A binder for this site has to cover greasy side chains spread across several helices while also getting along with the charged and polar groups beside them. Methionines, isoleucines and aromatic rings share the surface with glutamines, an aspartate and a lysine, and burying a polar group without giving it a partner has a cost.

The target is an LprI (lysozyme inhibitor) N-terminal domain-containing protein from Acinetobacter: MKLKRSVFLFCSVMMSLAHAEVLTQTDYDQQIQHHMQIIQQTKAVLDEPNSKADANQQSQAFCDRLNAYEQIAKLSKDNANLEMASIMLMASQSFLDKQKARLGGSGMTAEVFCAGKIKQ

The starting binder is a 117-residue nanobody: EVQLVESGGGLVQPGRSLTLSCAASGSIDELHVMGWYRQAPGKQRELVAAIWLEFPIYADSVKGRFTISRDNAKNSIYLQMNSLRPEDTALYYCARSKSMSTGDKYWGQGTQVTVSS

Co-folded model of the target and the binder:
């Protein structure tokens, strides 16, 4: 009886400590693909010269793009030994640094600009 | 399906330079990961350089000597190889990710680089 109780407590502690997303190569590749597809979807709104998106749609697409790069950076940092993780981290972090500089020039942060547009 | 054709390999003396080219039959998107790999006799294929978006990475053994570049309008990537050493001798392969993922790749047939006196 005491052994089963100790196993439950140990498992609970392990789950609390396992917030980093350590993945297999296959799972990492799939999660990266998901976020890259989000970035691709934002191109019609943000990058096309004839986009008909309004200001709210543009702000949402920008924040979706920003969050997707943040997720790629986090996944890649947490899985630094996987194939391609270093290039994904370096490129996504460079993108994020450029956006921070653009927003900071106006006295804005991504957290403030995207408040209420990103749930995770 | 995408076909990748490498060119520019050859026999060169140590300390000399070569430029490898890789032409793709389909359009290249900046979200595709493109790269150069090499395989020496008796060794496993290893990453030499890769590029995603505008950002390159390099194997430690080639940093400062090799430069990867991409020209999306020509559907091509390049590898500028300076200060070549005998340990750079290998079959060099171009690769592109099959989707917007880092996993499965299309591969070229390879171009031989031989560095010897």
């Amino acid at each position: 009886m005491k052994l089963k109780r100790s196993v439950f407590l140990f498992c609970s502690v392990m789950m609390s400590l396992a917030h980093a997303e350590v993945l297999t190569q296959t799972d990492y590749d799939q999660q990266i693909q998901h976020h890259m597809q989000i970035i691709q979807q934002t191109k019609a709104v943000l990058d096309e010269p004839n986009s008909k998106a309004d200001a709210n749609q543009q702000s949402q697409a920008f924040c979706d793009r920003l969050n997707a790069y943040e997720q790629i950076a986090k996944l890649s940092k947490d899985n630094a030994n996987l194939e391609m993780a270093s290039i994904m981290l370096m490129a996504s972090q460079s993108f994020l640094d450029k956006q921070k500089a653009r927003l900071g020039g106006s006295g804005m942060t991504a957290e403030v600009f995207c408040a209420g547009k990103i749930k995770q | 399906e995408v076909q990748l054709v490498e060119s520019g390999g050859g026999l060169v003396q140590p300390g000399r330079s070569l430029t490898l080219s890789c032409a793709a039959s389909g359009s290249i998107d900046e979200l595709h990961v493109m790269g150069w790999y090499r395989q020496a006799p008796g060794k496993q294929r290893e990453l030499v350089a890769a590029i995603w978006l505008e950002f390159p990475i390099y194997a430690d053994s080639v940093k400062g000597r090799f430069t990867i570049s991409r020209d999306n309008a020509k559907n091509s990537i390049y590898l500028q190889m300076n200060s070549l050493r005998p340990e750079d001798t290998a079959l060099y392969y171009c690769a592109r990710s099959k989707s917007m993922s880092t996993g499965d790749k299309y591969w070229g047939q390879g171009t031989q680089v031989t560095v010897s006196s």

Every structure and every change in binding described here comes from computation, with nothing measured in the lab. Each candidate is built on the best design so far, the incumbent. Residues are numbered sequentially along each chain rather than by an antibody scheme.

## Candidate 1: L53G and I57P

Both mutations replace hydrophobic residues in CDR2, the nanobody's second binding loop. The starting design has no reliable position on the target, so their original contacts are unknown. The short version for L53G with I57P: likely worse binding. The candidate cannot be placed either. Glycine loosens a backbone and proline constrains it, so either could disturb the loop.

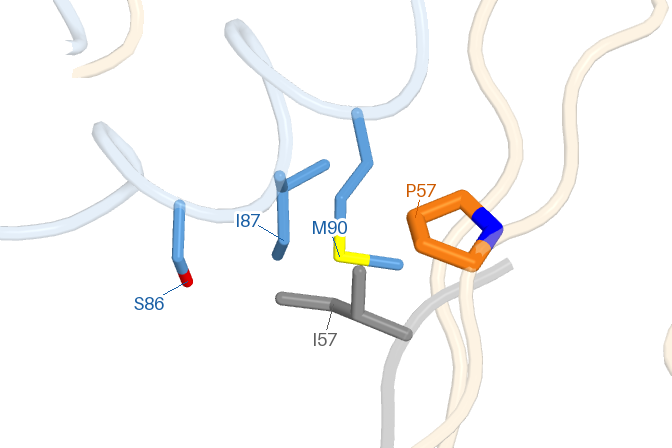
I57P near target S86, I87 and M90, with the old side chain in gray, the new one in orange and target residues in blue. In every panel, a dashed line is a polar contact in that particular model; the description keeps to bonds found in a majority of the models.

## Candidate 2: L31D and A50F

L31D puts an acid in CDR1, and A50F adds a large ring in CDR2. Neither old residue has a known partner. The pair is predicted to be unfavorable for binding. With the geometry still uncertain, we cannot tell whether charge or bulk is responsible.

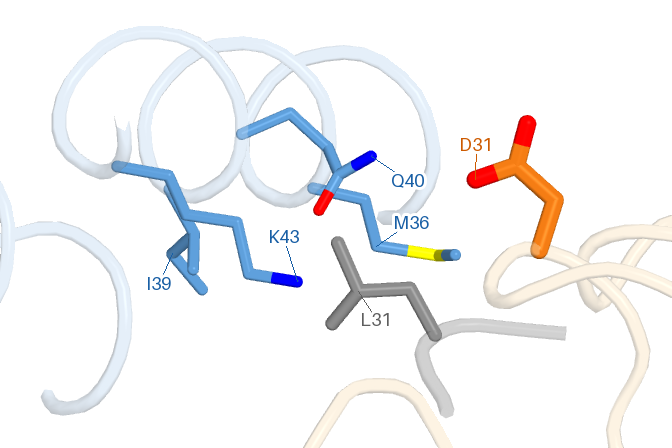
L31D with target M36, I39, Q40 and K43.

## Candidate 3: L31R and M100F

Here binder position 31 gets a positive charge and a CDR3 methionine turns aromatic, again with no established contacts to go on. This variant looks like a worse binder than the incumbent in the model. It finds no convincing fit, leaving the cause open.

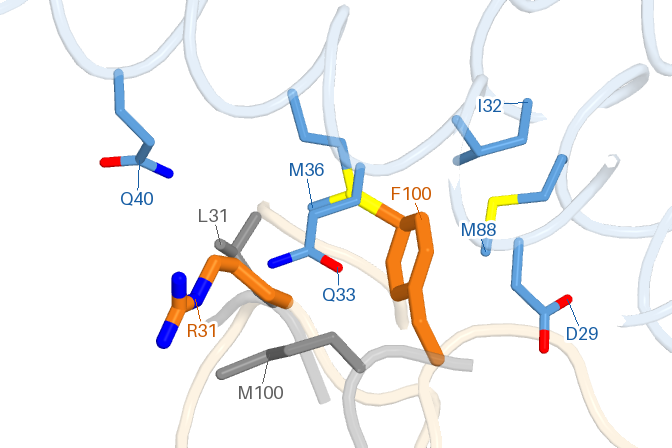
M100F and L31R near target D29, Q33, M36 and Q40, with the old binder overlaid on the new pose.

## Candidate 4: L53F and S99D

L53F enlarges a CDR2 side chain and S99D adds an acid to CDR3, both in loops whose placement is unresolved. Their expected effect on binding is to weaken it. No dependable contacts emerge to say why.

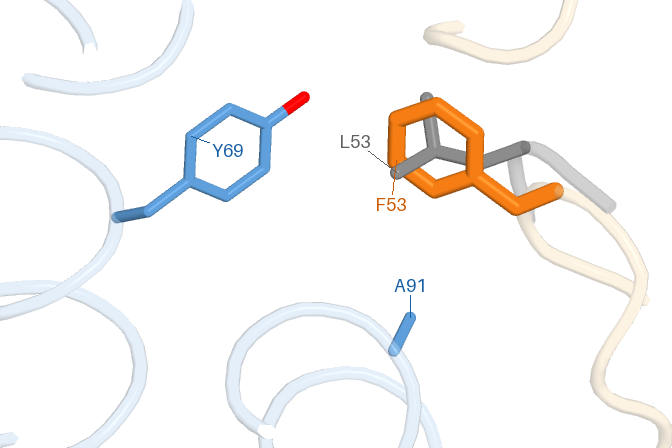
L53F beside target Y69 and A91.

## Candidate 5: F55M and P56L

Two CDR2 neighbors with unknown partners trade their rings for more flexible chains. The model suggests that this leaves affinity lower than before. The complex remains ill defined, though losing proline may make the loop less ordered.

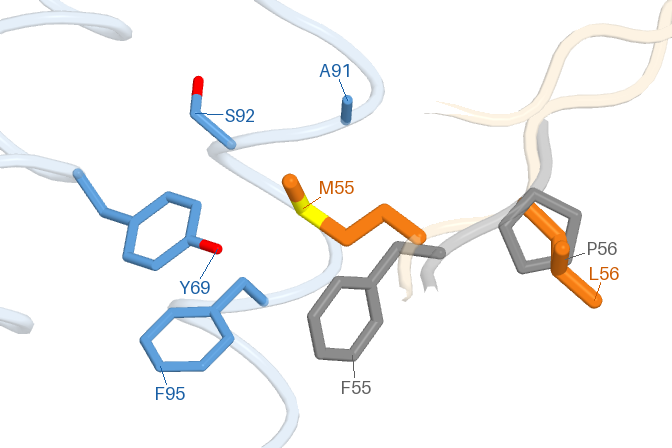
F55M and P56L near target Y69, A91, S92 and F95, with the old binder overlaid on the new pose.

## Candidate 6: S99P

This single mutation restricts the CDR3 backbone at a serine with no assignable contacts. In short, S99P likely means worse binding. There is still no trustworthy structure to explain it, and the starting design remains the incumbent.

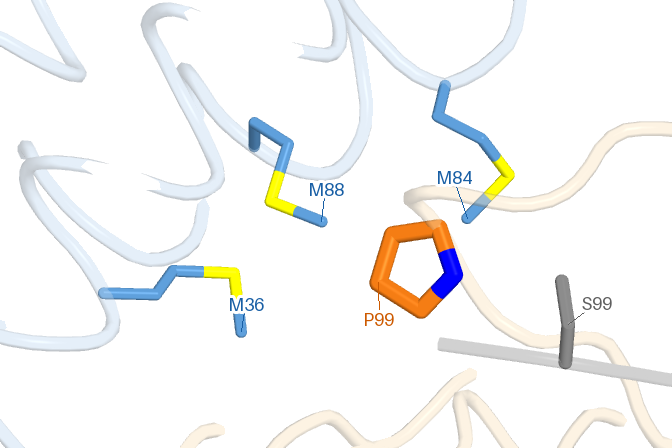
S99P near target M36, M84 and M88, with the old binder overlaid on the new pose.

## Candidate 7: E54R and F55I

In the still unplaced CDR2, E54R reverses a charge and F55I swaps a flat ring for a smaller, branched side chain. The combination is computed to be favorable for binding, and it becomes the incumbent.

The nanobody now has a defined position, with its I55 resting against target Y69 and A91. Isoleucine may fit this patch better than phenylalanine does. Binder R54, however, lies near target K43, and two positive charges offer no obvious explanation for a gain. Since the mutations arrive together, neither can claim the credit.

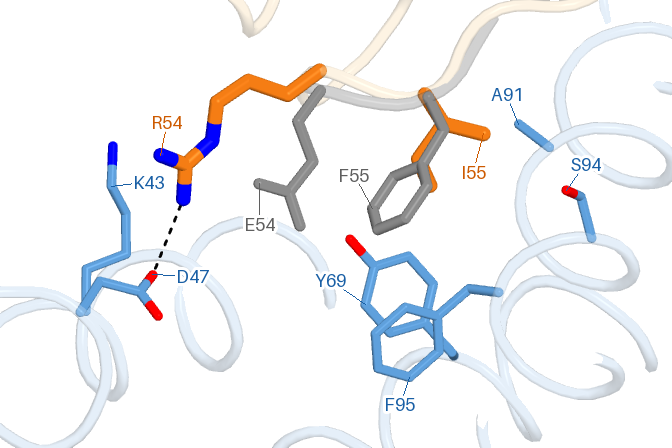
F55I and E54R near target K43, D47, Y69 and A91, with the old binder overlaid on the new pose.

## Candidate 8: S99L and M100L

Two CDR3 residues become leucine. Binder S99 has no consistent partner, while M100 lies against target Q33 and M36. The modelled variant looks like a better binder than the incumbent, so both mutations carry forward.

L99 reaches target D29, I32, M36, M84 and M88. L100 touches target D29, Q30 and Q33, and its backbone hydrogen bonds to D29. Elsewhere, binder S97 picks up target M84, and binder E30 loses a hydrogen bond to target Q40. Filling a largely hydrophobic patch plausibly outweighs that loss, although the two leucines' contributions cannot be separated.

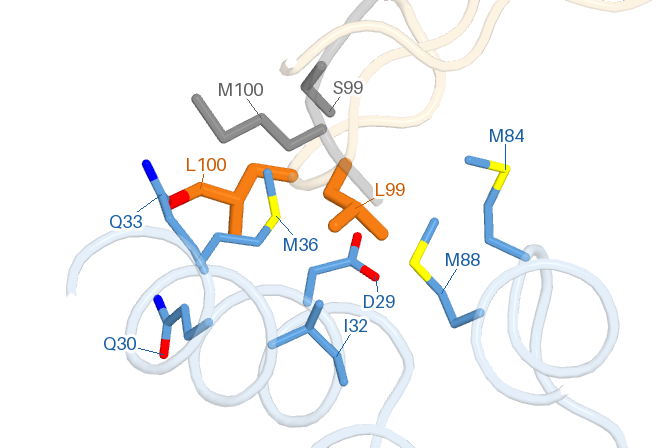
S99L and M100L among target D29, Q30, I32, Q33, M36, M84 and M88, with the old binder overlaid on the new pose.

## Candidate 9: E30Q and W52M

In CDR1, E30 forms a salt bridge with target K43. In CDR2, W52 covers target M36, I72, M88 and A91. What E30Q and W52M do to predicted binding is weaken it sharply. The nanobody no longer has a clear position. Glutamine lacks the charge for a salt bridge and methionine lacks tryptophan's broad face, so either loss, or both, could be responsible.

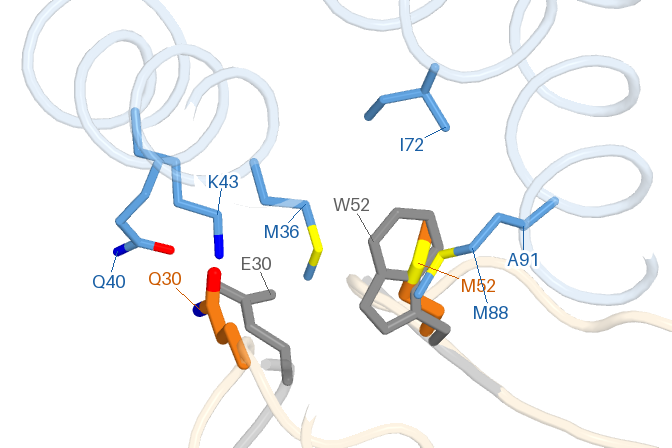
W52M and E30Q with target M36, Q40, K43, I72, M88 and A91.

## Candidate 10: L53A and S101K

L53A shortens a CDR2 leucine that leans on target Y69. S101K puts a positive charge on a CDR3 residue that only grazes target D29. The model suggests that the pair leaves affinity far lower than before, and the binding geometry becomes uncertain. Lost packing against the tyrosine is a reasonable suspect, but the lysine may also contribute.

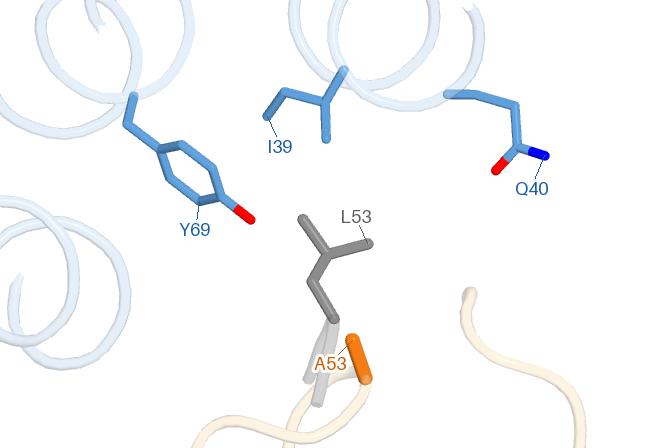
L53A near target I39, Q40 and Y69.

## Candidate 11: I55M and S97M

Methionine replaces both I55, which meets target Y69 and A91, and CDR3's S97, which meets target M84. The short version for these two: likely much worse binding. No reliable arrangement survives. The patch under binder position 55 may prefer a compact, branched shape, though the change at 97 clouds that reading.

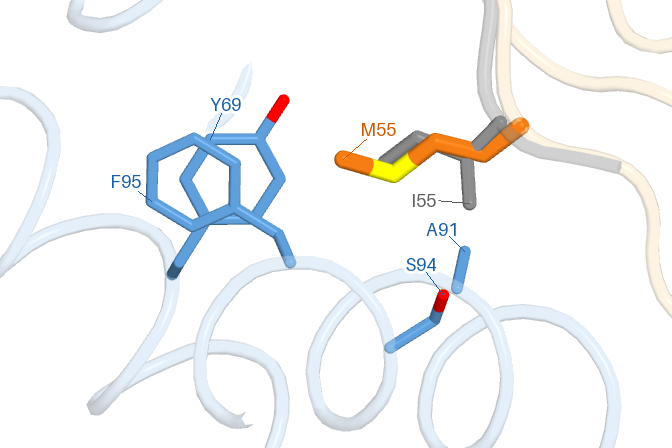
I55M with target Y69, A91, S94 and F95.

## Candidate 12: S101R

Binder S101, in glancing contact with target D29, now changes alone. S101R is predicted to be unfavorable for binding. Despite the nearby acid, the arginine makes no lasting contact with the target. It may add bulk and charge without earning a salt bridge, which also makes the earlier lysine at this position harder to dismiss.

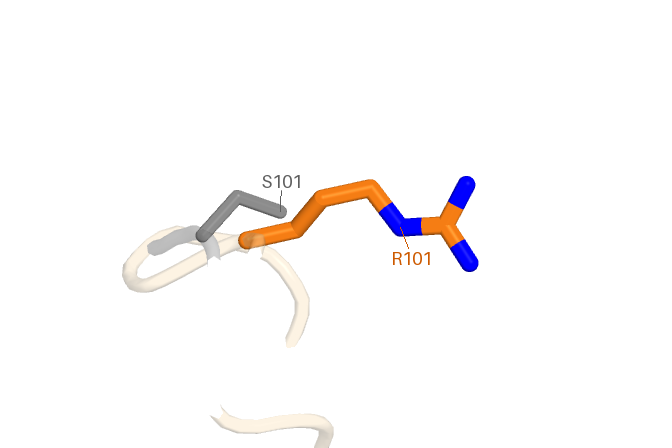
S101R, with no target residue close enough to draw.

## Candidate 13: L31S

L31 in CDR1 sits against target M36 and Q40, and the mutation makes it small and polar. In the model, the L31S variant looks like a far better binder than the incumbent, and it takes over.

S31 keeps the contact with target M36 but no longer reaches Q40, while binder L99 gains target Q33. This gain belongs to a single mutation. Perhaps leucine crowds the polar glutamine, and trimming it lets the loops settle more comfortably.

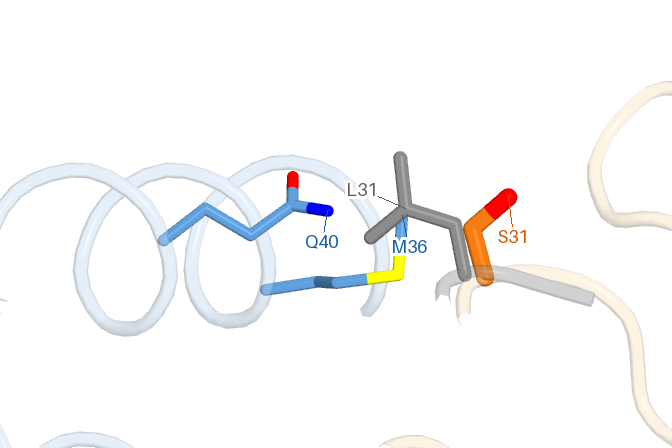
L31S beside target M36 and Q40.

## Candidate 14: S31F and S97K

Two binder serines grow: S31, touching target M36, and S97, touching target M84. Their computed effect on binding is to weaken it.

F31 contacts both target M36 and Q40, as leucine does, and K97 stays against M84. Target Q33 switches partners from binder L99 to L100. Renewed crowding at position 31 would fit, but this pair alone cannot establish that.

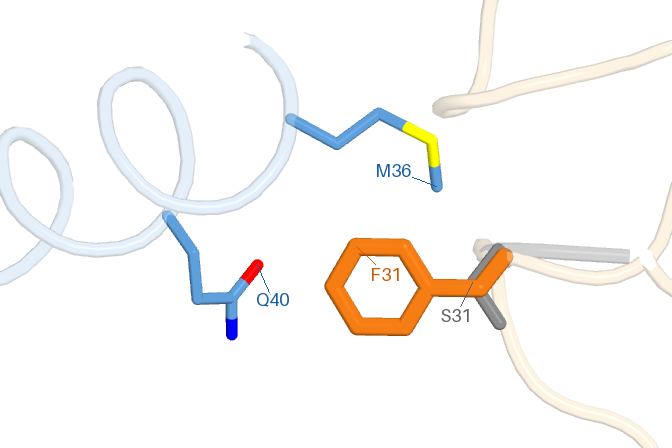
S31F beside target M36 and Q40.

## Candidate 15: I55F and P56T

I55F restores the original ring where the binder meets target Y69 and A91. P56T replaces the adjacent proline, which has no persistent target contact. The model suggests that affinity ends up much lower than before, and it cannot place the nanobody with confidence. The ring may fit poorly, or proline may be holding CDR2 in shape without needing to touch the target.

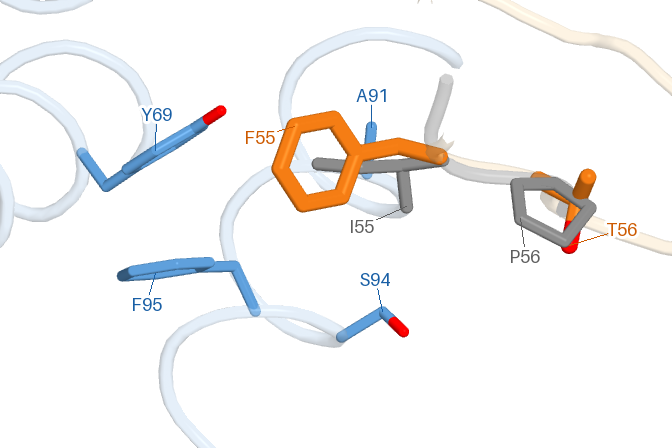
I55F and P56T near target Y69, A91, S94 and F95, with the variant overlaid on the earlier design's pose.

## Candidate 16: S97K

Binder S97, next to target M84, becomes lysine with no accompanying mutation. The short version for S97K: likely no real change, so the incumbent stays.

K97 retains target M84 and adds packing and a salt bridge with target E83. The costs of ordering a lysine and stripping water from the charges may cancel that attraction. This result also points to S31F as the main liability in candidate 14.

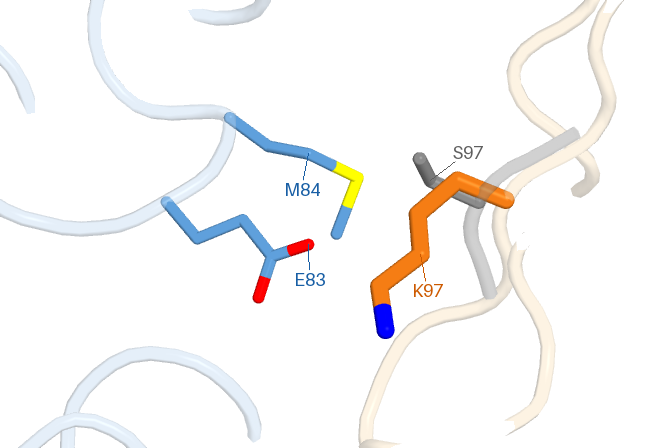
S97K with target E83 and M84.

## The final design

The best design is candidate 13, which carries L31S, E54R, F55I, S99L and M100L. It has a confidently modelled interface and is predicted to bind far better than the start.

Its sequence is: EVQLVESGGGLVQPGRSLTLSCAASGSIDESHVMGWYRQAPGKQRELVAAIWLRIPIYADSVKGRFTISRDNAKNSIYLQMNSLRPEDTALYYCARSKLLSTGDKYWGQGTQVTVSS

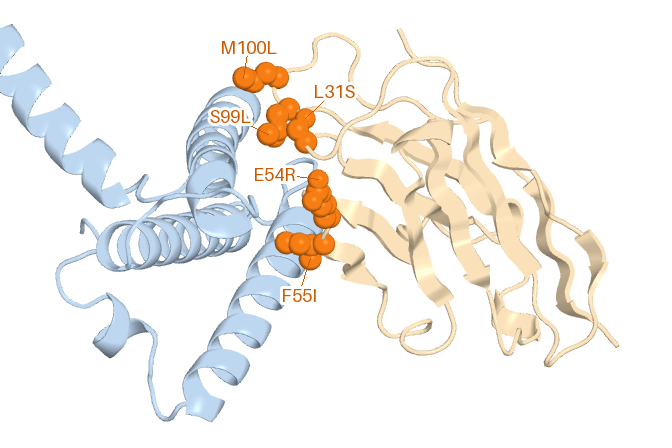
The final complex, with the target in pale blue, the binder in pale orange and side chains that differ from the start as orange spheres.

## What this target wants

The predictions favor a hydrophobic center built from CDR2 and CDR3. Binder W52 spreads a broad ring over target I32, M36, I72 and M88, and L99 adds an aliphatic chain to the same methionine-rich area. Branched side chains at 53 and 55 meet target Y69. Binder V33, A50, I57 and framework L47 gather around target I87, though their individual importance is untested.

At the polar margins, the favored design pairs an acid at 30 with target K43, and the backbone of L100 with target D29. The clearest single preference is for a small residue at 31, where serine outperforms leucine and apparently phenylalanine. Position 97 accepts serine or lysine, while R54 is retained without evidence that it helps by itself.

The predictions argue against bulk at 31 and arginine at 101. Less directly, because the evidence comes from paired mutations, they discourage neutralizing E30, shrinking W52 or L53, and replacing I55 or P56. Overall, they favor keeping the hydrophobic center filled and leaving room beside target Q40.